The target is an ABC transporter domain-containing protein from the Terrabacteria group.

Target sequence: MKLENITKQYGTQKVLDDINFDFGTSQIVGLIGKNGVGKTTLMKVMNGNIINFKGKVALNHKDNVGFLIEHPKLYDNKSGLYNLKLFAQVLGQGFDKAYTDKIIDAFGMRPYVKKKVKKYSMGMKQKLAIAVSLMNKPKYLILDEPTNGMDPDGSIDVLTTIQSLVQELGMKILISSHKLEDIELICDRAIFLRDGNFVQDINMKDGGPQEVTLITVNHAQFDQAIEALSVQFDIKQSEKADGHIMIKSQKNYEQLLKVLAKENIYPQYIETRKSSLRDTYFNINQRGDN

Starting binder, a minibinder of 84 residues: MKKKLSKKEILEKGLELLKEMFSTIPEYFPNMSREDYSKYYKEFKKRLEKGESPVKVFKEVLALFLGTDVSDYEEKDFEDLLKE

The predicted pose of the binder on its target:
């Protein structure tokens, strides 16, 4: 699946503005952004729910798209198995028992799949909704907040199951989540969407979050600290409001402390850690483009 | 054991399944307006009420929305849904 120059507008607002996307070699792509920045619109363009847009979605006609976007529509007065059969008929080329049994077992649904969905917990309904999205045997799977309403253990279980199925079935998946740790857990690529544009595209496998040294200084000394550090150190990010300065990872702090001490600056905090998706998310949403 | 469905029960299950299909398909294949979906739903509903085979009607519903030949769909799979 490839998106070429996708622009979607509602009235005067471009919700998507010249979006280009290709899975390439990535299997599990995380989509990150604030609510209302166009994530759902993008996912609906990719799954064919939105057809009125500029640009092109290039999809091989043999390749099916499975999706769970917004709230799943399950038939609560019917069994989980009935829902799987119904959606296999409607979305797929009929019911495949062996394939469906594999999906049921992968999500641990066997003990309850024959019970009426109205008796399901939220987590059980979410597992069923994801399983339903697999009934057309998709090449591409699009999941909007697939762990929403789950506790941390349930989220990990669902995400690791999805990861295993991707590898076994040779699928490519786009996942949105507001829980950045979920993206970090299973995604091999992360894309940040802001104001209808892709503003960052990170390879999580090869060049993921780099180690950085975080220095926190008194706000009053921030400008002086930046000037002093910029002479010898590679400043990656900085935020004046919190006195935060991120430089290239340091093996020890001796030179760093000498440079600052010469200017009578004594950091409140120093830590060397991996830069997180949360750091990238925060920086993107505060920096605004021109 | 075996449940034999009366002609009336087959119609009731067929109408229920038709409603489920027309509630499901627009969420996944929005290639026509909500007004068009309502129009087609009413047309297919009338055909079931006039005694047309539910399996025939369901295959035609899928052909309408998938835009492909659905003649290879196994009739057994639709019949199984009518029994639940």

All structures and effects described here are computed predictions, judged at the binding interface, and none has been measured.

## Round 1

Each round is compared with the best design so far, called the working design; here that is the starting binder. Three replacements are made together: leucine 17 to isoleucine and threonine 24 to serine, both in the binder's helix 1, and aspartate 77 to proline in helix 4. Leu17 lightly touches the target's Tyr82 and Leu86. Thr24 hydrogen-bonds to the target's Tyr75 and packs against its Phe87 and Val90, while Asp77 lightly touches Gln89 and Phe95.

The predicted effect is strongly negative, and the working design stays as it is. The model no longer places the binder with confidence, so no new contacts can be read. Proline is a poor fit within a helix, which may contribute, but the three changes cannot be separated.

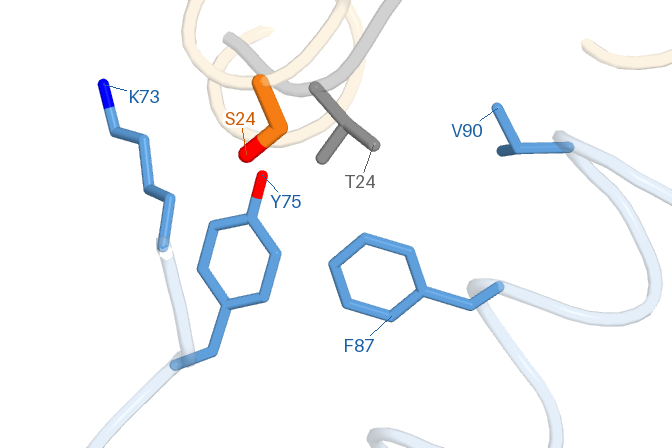
Threonine 24 to serine, laid onto the earlier design's pose, with the old side chain in gray, the new one in orange and the target's Lys73, Tyr75, Phe87 and Val90 in blue. In every panel, a dashed line is a polar contact in that particular model; only those that persist from model to model count as bonds in the text.

## Round 2

The replacements are glutamate 20 to lysine and tyrosine 28 to histidine in helix 1, and phenylalanine 78 to leucine in helix 4. Glu20 hydrogen-bonds to the target's Tyr75 through its backbone, forms another hydrogen bond with Tyr82, and packs on Tyr75, Tyr82 and Leu86. Tyr28 lies against the target's Phe67, Phe87 and Leu91, and Phe78 against Gln89.

This is a far poorer predicted binder, and the working design is unchanged. Its pose is too uncertain to yield contacts. One plausible factor is that histidine is smaller and more polar than tyrosine, a weaker match for the nonpolar target residues around position 28.

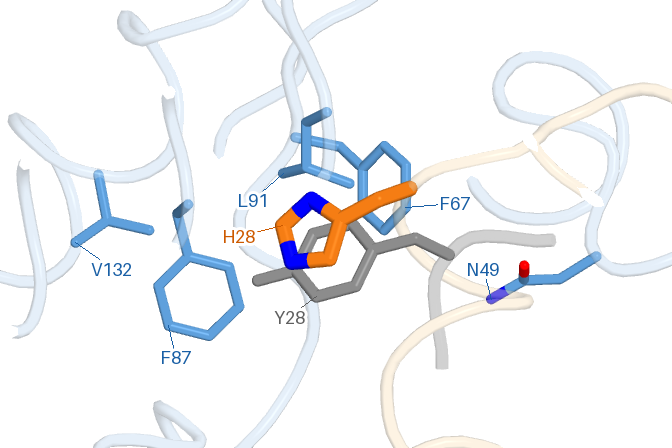
Tyrosine 28 to histidine, with the target's Asn49, Phe67, Phe87, Leu91 and Val132.

## Round 3

Glutamate 12 to lysine (helix 1), glutamate 74 to lysine (a loop) and leucine 81 to methionine (helix 4) are tried together. Neither glutamate has a lasting contact with the target. Leu81 packs on the target's Tyr82, Lys85 and Leu86.

The modelled interaction gets stronger, and all three replacements enter the working design. Met81 keeps the same three neighbors, as might be expected of another nonpolar side chain of similar size. The new lysines still make no steady contact, so the contacts do not explain the gain, nor show which replacement brings it.

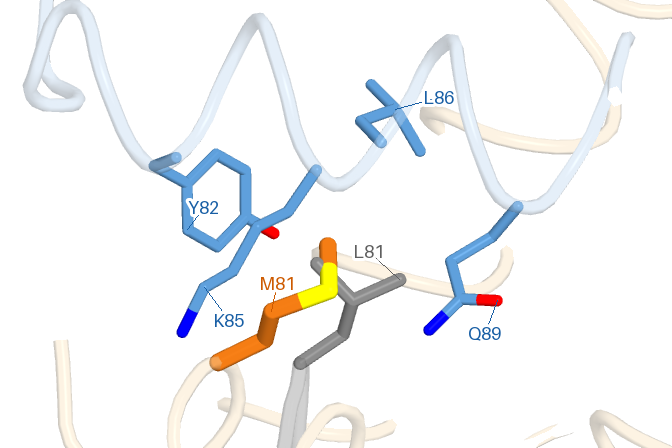
Leucine 81 to methionine, with the target's Tyr82, Lys85, Leu86 and Gln89.

## Round 4

Glutamate 20 to aspartate in helix 1 is paired with methionine 81 to histidine in helix 4. Glu20 holds its backbone hydrogen bond to the target's Tyr75 and its other hydrogen bond to Tyr82, packing on both tyrosines. Met81 sits on the target's Tyr82, Lys85 and Leu86.

By the model, the pair is much less likely to bind, and neither replacement is kept. The binder's placement becomes unreliable. Histidine is more polar than methionine and may suit the nonpolar part of this surface less well, though the shorter acid at position 20 could matter as much.

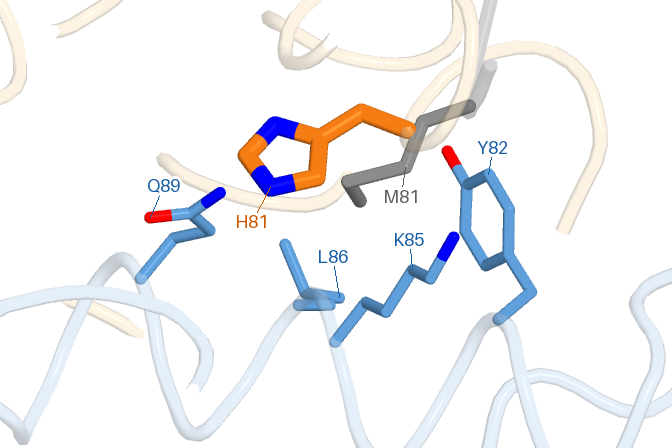
Methionine 81 to histidine, laid onto the earlier design's pose, with the target's Tyr82, Lys85, Leu86 and Gln89.

## Round 5

Two loop positions change: threonine 68 to leucine and glutamate 84 to tryptophan. Thr68 only grazes the target's Gln93. Glu84, at the binder's C-terminal end, hydrogen-bonds to the target's Ser79, including to its backbone, and packs on Ser79 and Tyr82.

The replacements are predicted to diminish binding severely, and the working design stands. No trustworthy arrangement remains from which to list contacts. Tryptophan is bulky and uncharged, so it probably replaces glutamate's polar contacts with Ser79 poorly; the share due to position 68 is unknown.

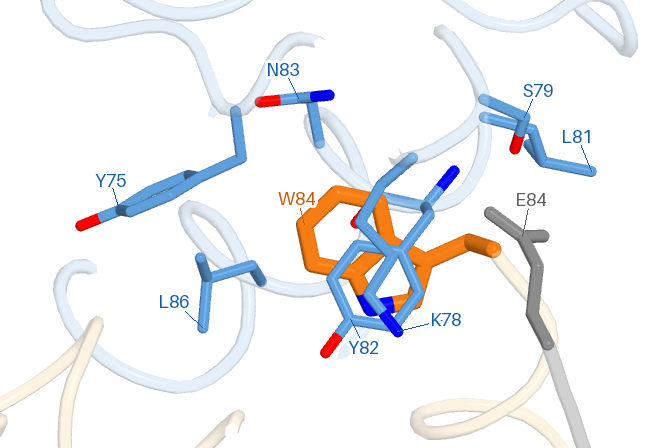
Glutamate 84 to tryptophan, laid onto the earlier design's pose, with the target's Tyr75, Lys78, Ser79, Leu81, Tyr82, Asn83 and Leu86.

## Round 6

The replacements are glutamate 27 to isoleucine in helix 1, aspartate 36 to glutamate in helix 2 and methionine 81 to glutamine in helix 4. Glu27 packs on the target's Lys73 and forms a salt bridge with it. Asp36 has no steady contact, and Met81 still covers the target's Tyr82, Lys85 and Leu86.

The predicted effect is again negative, and large; nothing is carried forward. The model cannot settle on a pose. Isoleucine has no charge with which to pair with Lys73, a likely cost, but glutamine at position 81 is an equally open suspect.

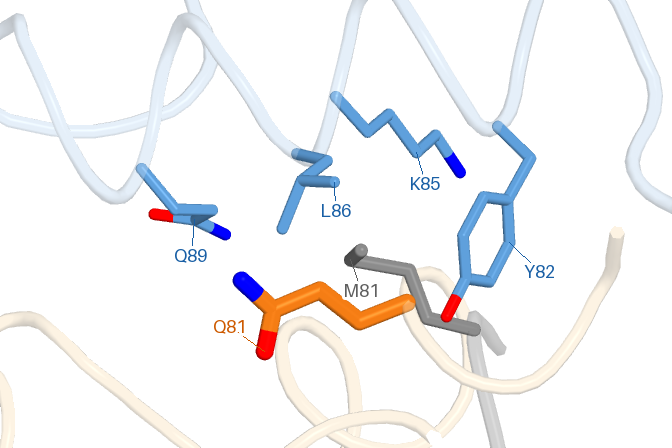
Methionine 81 to glutamine, laid onto the earlier design's pose, with the target's Tyr82, Lys85, Leu86 and Gln89.

## Round 7

Glutamate 16 to glutamine and tyrosine 28 to methionine, both in helix 1, join leucine 66 to tyrosine in helix 3. Glu16 forms a salt bridge with the target's Lys78. Tyr28 packs on the target's Phe67, Phe87 and Leu91, and Leu66 lightly meets Gln89, Val90 and Gly92.

The result is a much poorer predicted binder, and the working design does not change. Confidence in the docked position is lost. Methionine is nonpolar but lacks tyrosine's aromatic ring, which may be part of what the two target phenylalanines favor. The loss of charge at position 16 is another candidate.

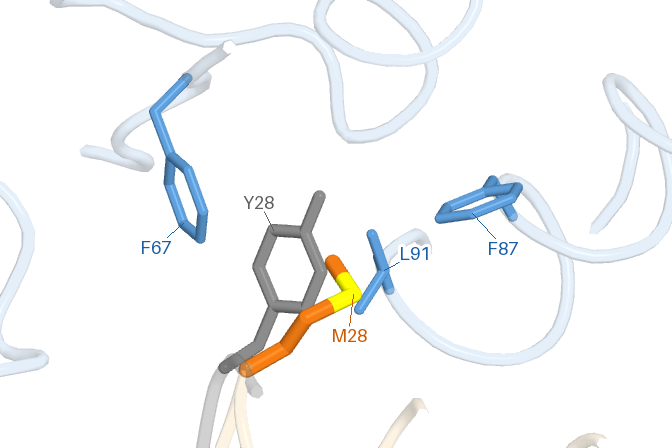
Tyrosine 28 to methionine, laid onto the earlier design's pose, with the target's Phe67, Phe87 and Leu91.

## Round 8

Leucine 17 to methionine in helix 1 accompanies methionine 81 to lysine in helix 4. Leu17 has slight contact with the target's Tyr82 and Leu86, and Met81 packs on Tyr82, Lys85 and Leu86.

The modelled interaction gets far weaker, so both replacements are dropped. There is no dependable pose to examine. Lysine brings a positive charge close to the target's own Lys85, and repulsion between them is a reasonable suspicion, though position 17 changes too.

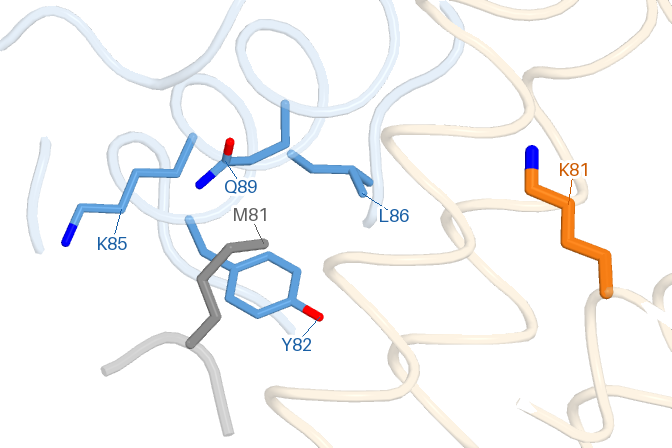
Methionine 81 to lysine, laid onto the earlier design's pose, with the target's Tyr82, Lys85, Leu86 and Gln89.

## Round 9

A single replacement is made, methionine 21 to glutamine in helix 1. Met21 packs on the target's Val90.

This one change is predicted to diminish binding greatly, and the working design keeps its methionine. The predicted placement is no longer reliable. Because nothing else differs, the effect belongs to this position. Glutamine is similar in size but polar, which probably suits nonpolar Val90 less well.

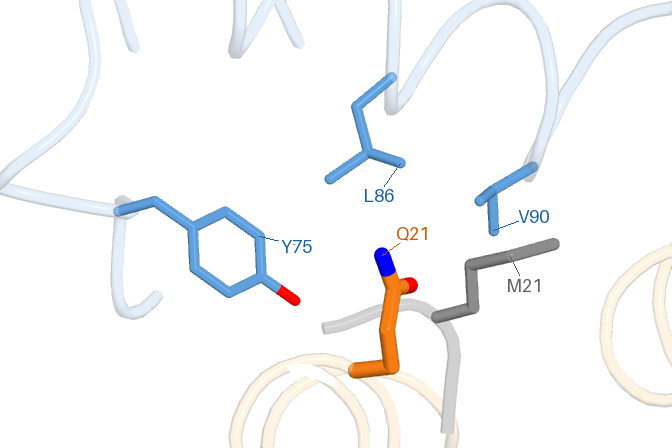
Methionine 21 to glutamine, with the target's Tyr75, Leu86 and Val90.

## Round 10

Phenylalanine 29 to leucine (a loop), leucine 62 to glutamate (helix 3) and threonine 68 to glutamine (a loop) are combined. Phe29 packs on the target's Leu91, Leu62 on Gln89 and Val90, and Thr68 just reaches Gln93.

By the model, this version is far less likely to bind, and the working design remains. The interface cannot be read with any certainty. Glutamate puts a charge where a nonpolar side chain had faced Val90, a likely burden, but the other two replacements are not cleared.

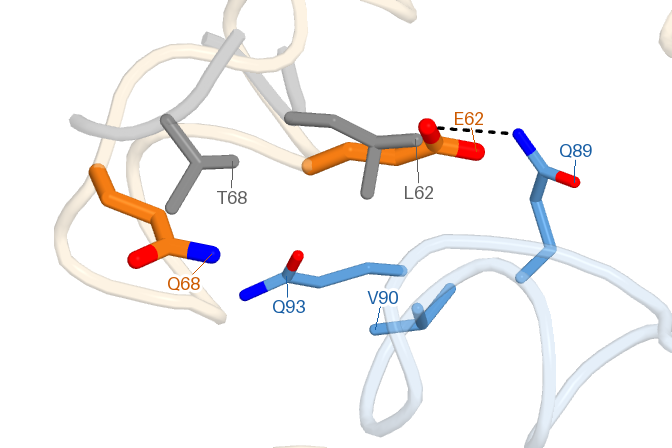
Leucine 62 to glutamate and threonine 68 to glutamine, with the target's Gln89, Val90 and Gln93.

## Round 11

Two neighboring loop residues change: phenylalanine 29 to methionine and proline 30 to valine. Phe29 packs on the target's Leu91, while Pro30 makes only passing contact with Gly48.

The predicted effect is strongly negative, and neither replacement is retained. The model offers no firm pose. Both new side chains are nonpolar, like those they replace, and the contacts do not explain why the loss is so large.

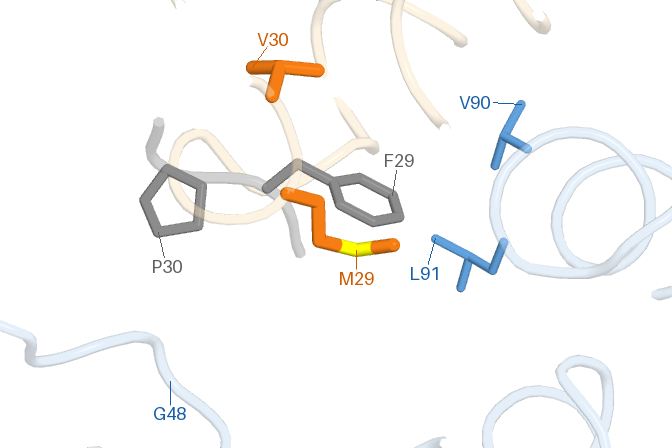
Phenylalanine 29 to methionine and proline 30 to valine, laid onto the earlier design's pose, with the target's Gly48, Val90 and Leu91.

## Round 12

Serine 23 to isoleucine in helix 1 is the only replacement. Ser23 lies at the edge of the interface, with slight contact to the target's Tyr75.

The replacement is predicted to boost binding, and Ile23 joins the working design. Its contact with Tyr75 remains slight, and elsewhere the binder's Glu84 loses its hydrogen bond to the backbone of the target's Ser79. The gain belongs to this replacement, but the listed contacts do not account for it.

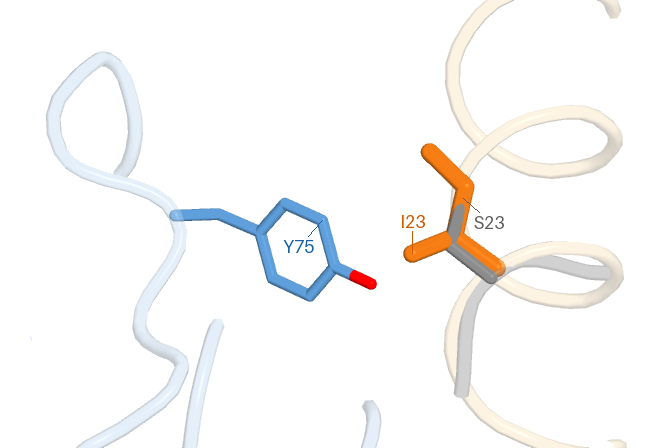
Serine 23 to isoleucine, with the target's Tyr75.

## Round 13

Threonine 24 to isoleucine, in helix 1, is tested alone. Thr24 hydrogen-bonds to the target's Tyr75 and packs on Phe87.

Isoleucine makes a much poorer predicted binder, and threonine stays in the working design. Here the new contacts can be read: Ile24 packs on the target's Tyr75, Leu86, Phe87 and Val90, more residues than before, but the hydrogen bond to Tyr75 is gone. Isoleucine has no hydroxyl to make it, and the added nonpolar contact apparently does not compensate.

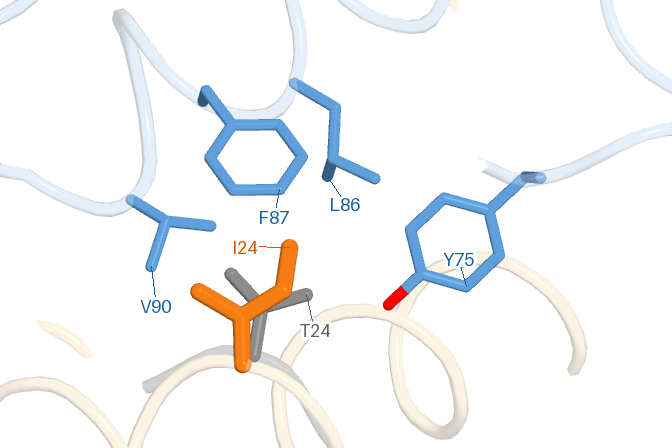
Threonine 24 to isoleucine, with the target's Tyr75, Leu86, Phe87 and Val90.

## Round 14

Phenylalanine 29 to tyrosine and aspartate 72 to asparagine are both in loops. Phe29 packs on the target's Leu91; Asp72 has no lasting contact.

The modelled interaction gets stronger, and both replacements enter the working design. Tyr29 still packs on Leu91, as its retained aromatic ring would allow. Asn72 now lightly touches the target's Gln93 and Gly94, and the binder's Glu84 regains its hydrogen bond to the backbone of Ser79. How the gain divides between the two replacements is unknown.

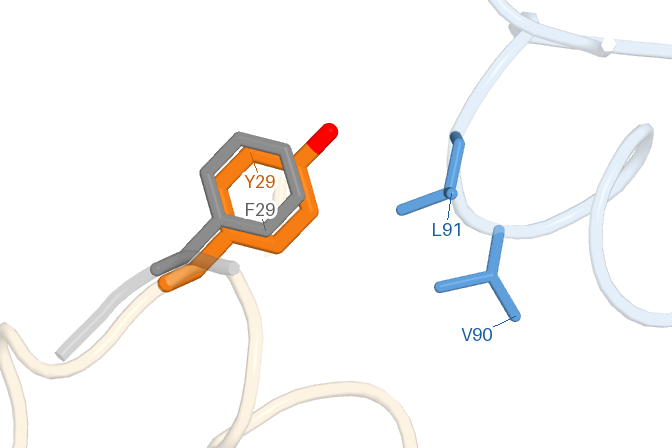
Phenylalanine 29 to tyrosine, with the target's Val90 and Leu91.

## Round 15

Tyrosine 29 to glutamine in the loop is combined with leucine 62 to methionine and leucine 66 to asparagine in helix 3. Tyr29 packs on the target's Leu91, and both leucines pack on Val90.

Predicted binding is about the same, so the working design is left as it is. Gln29 still packs on Leu91 and Met62 on Val90, while the side chain of Asn66 hydrogen-bonds to the backbone of Val90. Each position keeps a contact with its former neighbor, which may be why so little changes overall.

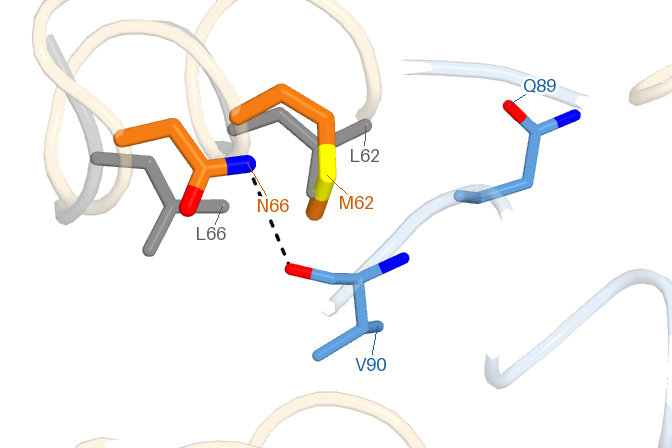
Leucine 66 to asparagine and leucine 62 to methionine, with the target's Gln89 and Val90.

## Round 16

Three helix 1 positions change: glutamate 20 to proline, methionine 21 to glutamine and threonine 24 to isoleucine. Glu20 makes its backbone hydrogen bond to the target's Tyr75 and another to Tyr82, packing on both. Met21 lightly touches Leu86. Thr24 hydrogen-bonds to Tyr75 and packs on Phe87 and Val90.

Binding is predicted to be far weaker, and the working design is not altered. No confident placement survives. Proline's nonpolar side chain cannot replace glutamate's hydrogen bond to Tyr82, a probable cost. The other two replacements each do great predicted harm when made alone.

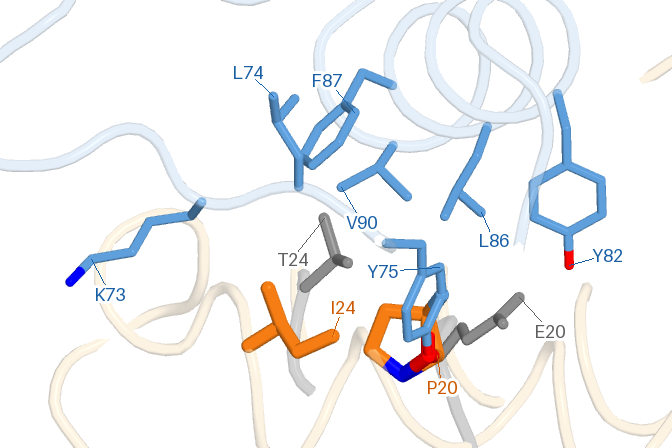
Glutamate 20 to proline and threonine 24 to isoleucine, with the target's Lys73, Leu74, Tyr75, Tyr82, Leu86, Phe87 and Val90.

## The final design

The best design overall is the one reached in round 14. It differs from the starting binder by Lys12, Ile23, Tyr29, Asn72, Lys74 and Met81, and is a far better predicted binder than the start, with a confidently modelled interface.

Final binder: MKKKLSKKEILKKGLELLKEMFITIPEYYPNMSREDYSKYYKEFKKRLEKGESPVKVFKEVLALFLGTDVSNYKEKDFEDMLKE

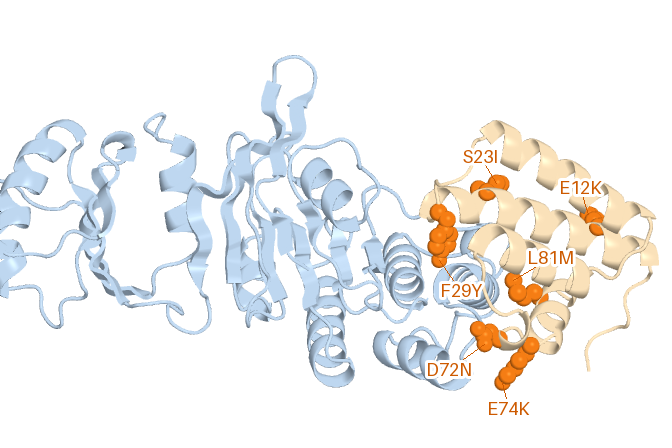
The whole final complex, with the target in pale blue, the binder in pale orange and the side chains that differ from the start as orange spheres.

## What this target wants from a binder

The predictions favor a helix 1 that mixes nonpolar and polar side chains. The clearest evidence is at binder positions 21 and 24, each tested alone: a nonpolar methionine near the target's Val90 and Leu86, and a threonine that can both hydrogen-bond to Tyr75 and pack on Phe87. Glutamine at 21 and isoleucine at 24 are best avoided. Isoleucine at 23 is also favored on its own, for reasons the contacts leave open.

Other lessons are less certain because the replacements came in groups. Position 28 seems to want tyrosine's large aromatic ring against Phe67, Phe87 and Leu91; histidine and methionine appear only in losing groups. Position 81 appears to want a nonpolar side chain over Tyr82, Lys85 and Leu86, with histidine, glutamine and lysine all doubtful. Glutamate is the safer choice at 16, 20 and 84, where it meets Lys78, the Tyr75 and Tyr82 pair, and Ser79.

Near Val90 and Leu91, the demands look looser. Position 62 accepts leucine or methionine, but a charge there is suspect. Position 66 accepts leucine or asparagine. Position 29 accepts phenylalanine, tyrosine or glutamine, while leucine and methionine there remain unresolved. Tyr73, which bonds to the backbone of Gln89, and Asp80, which pairs with Lys85, are never varied; keeping them is prudent, but their importance is untested.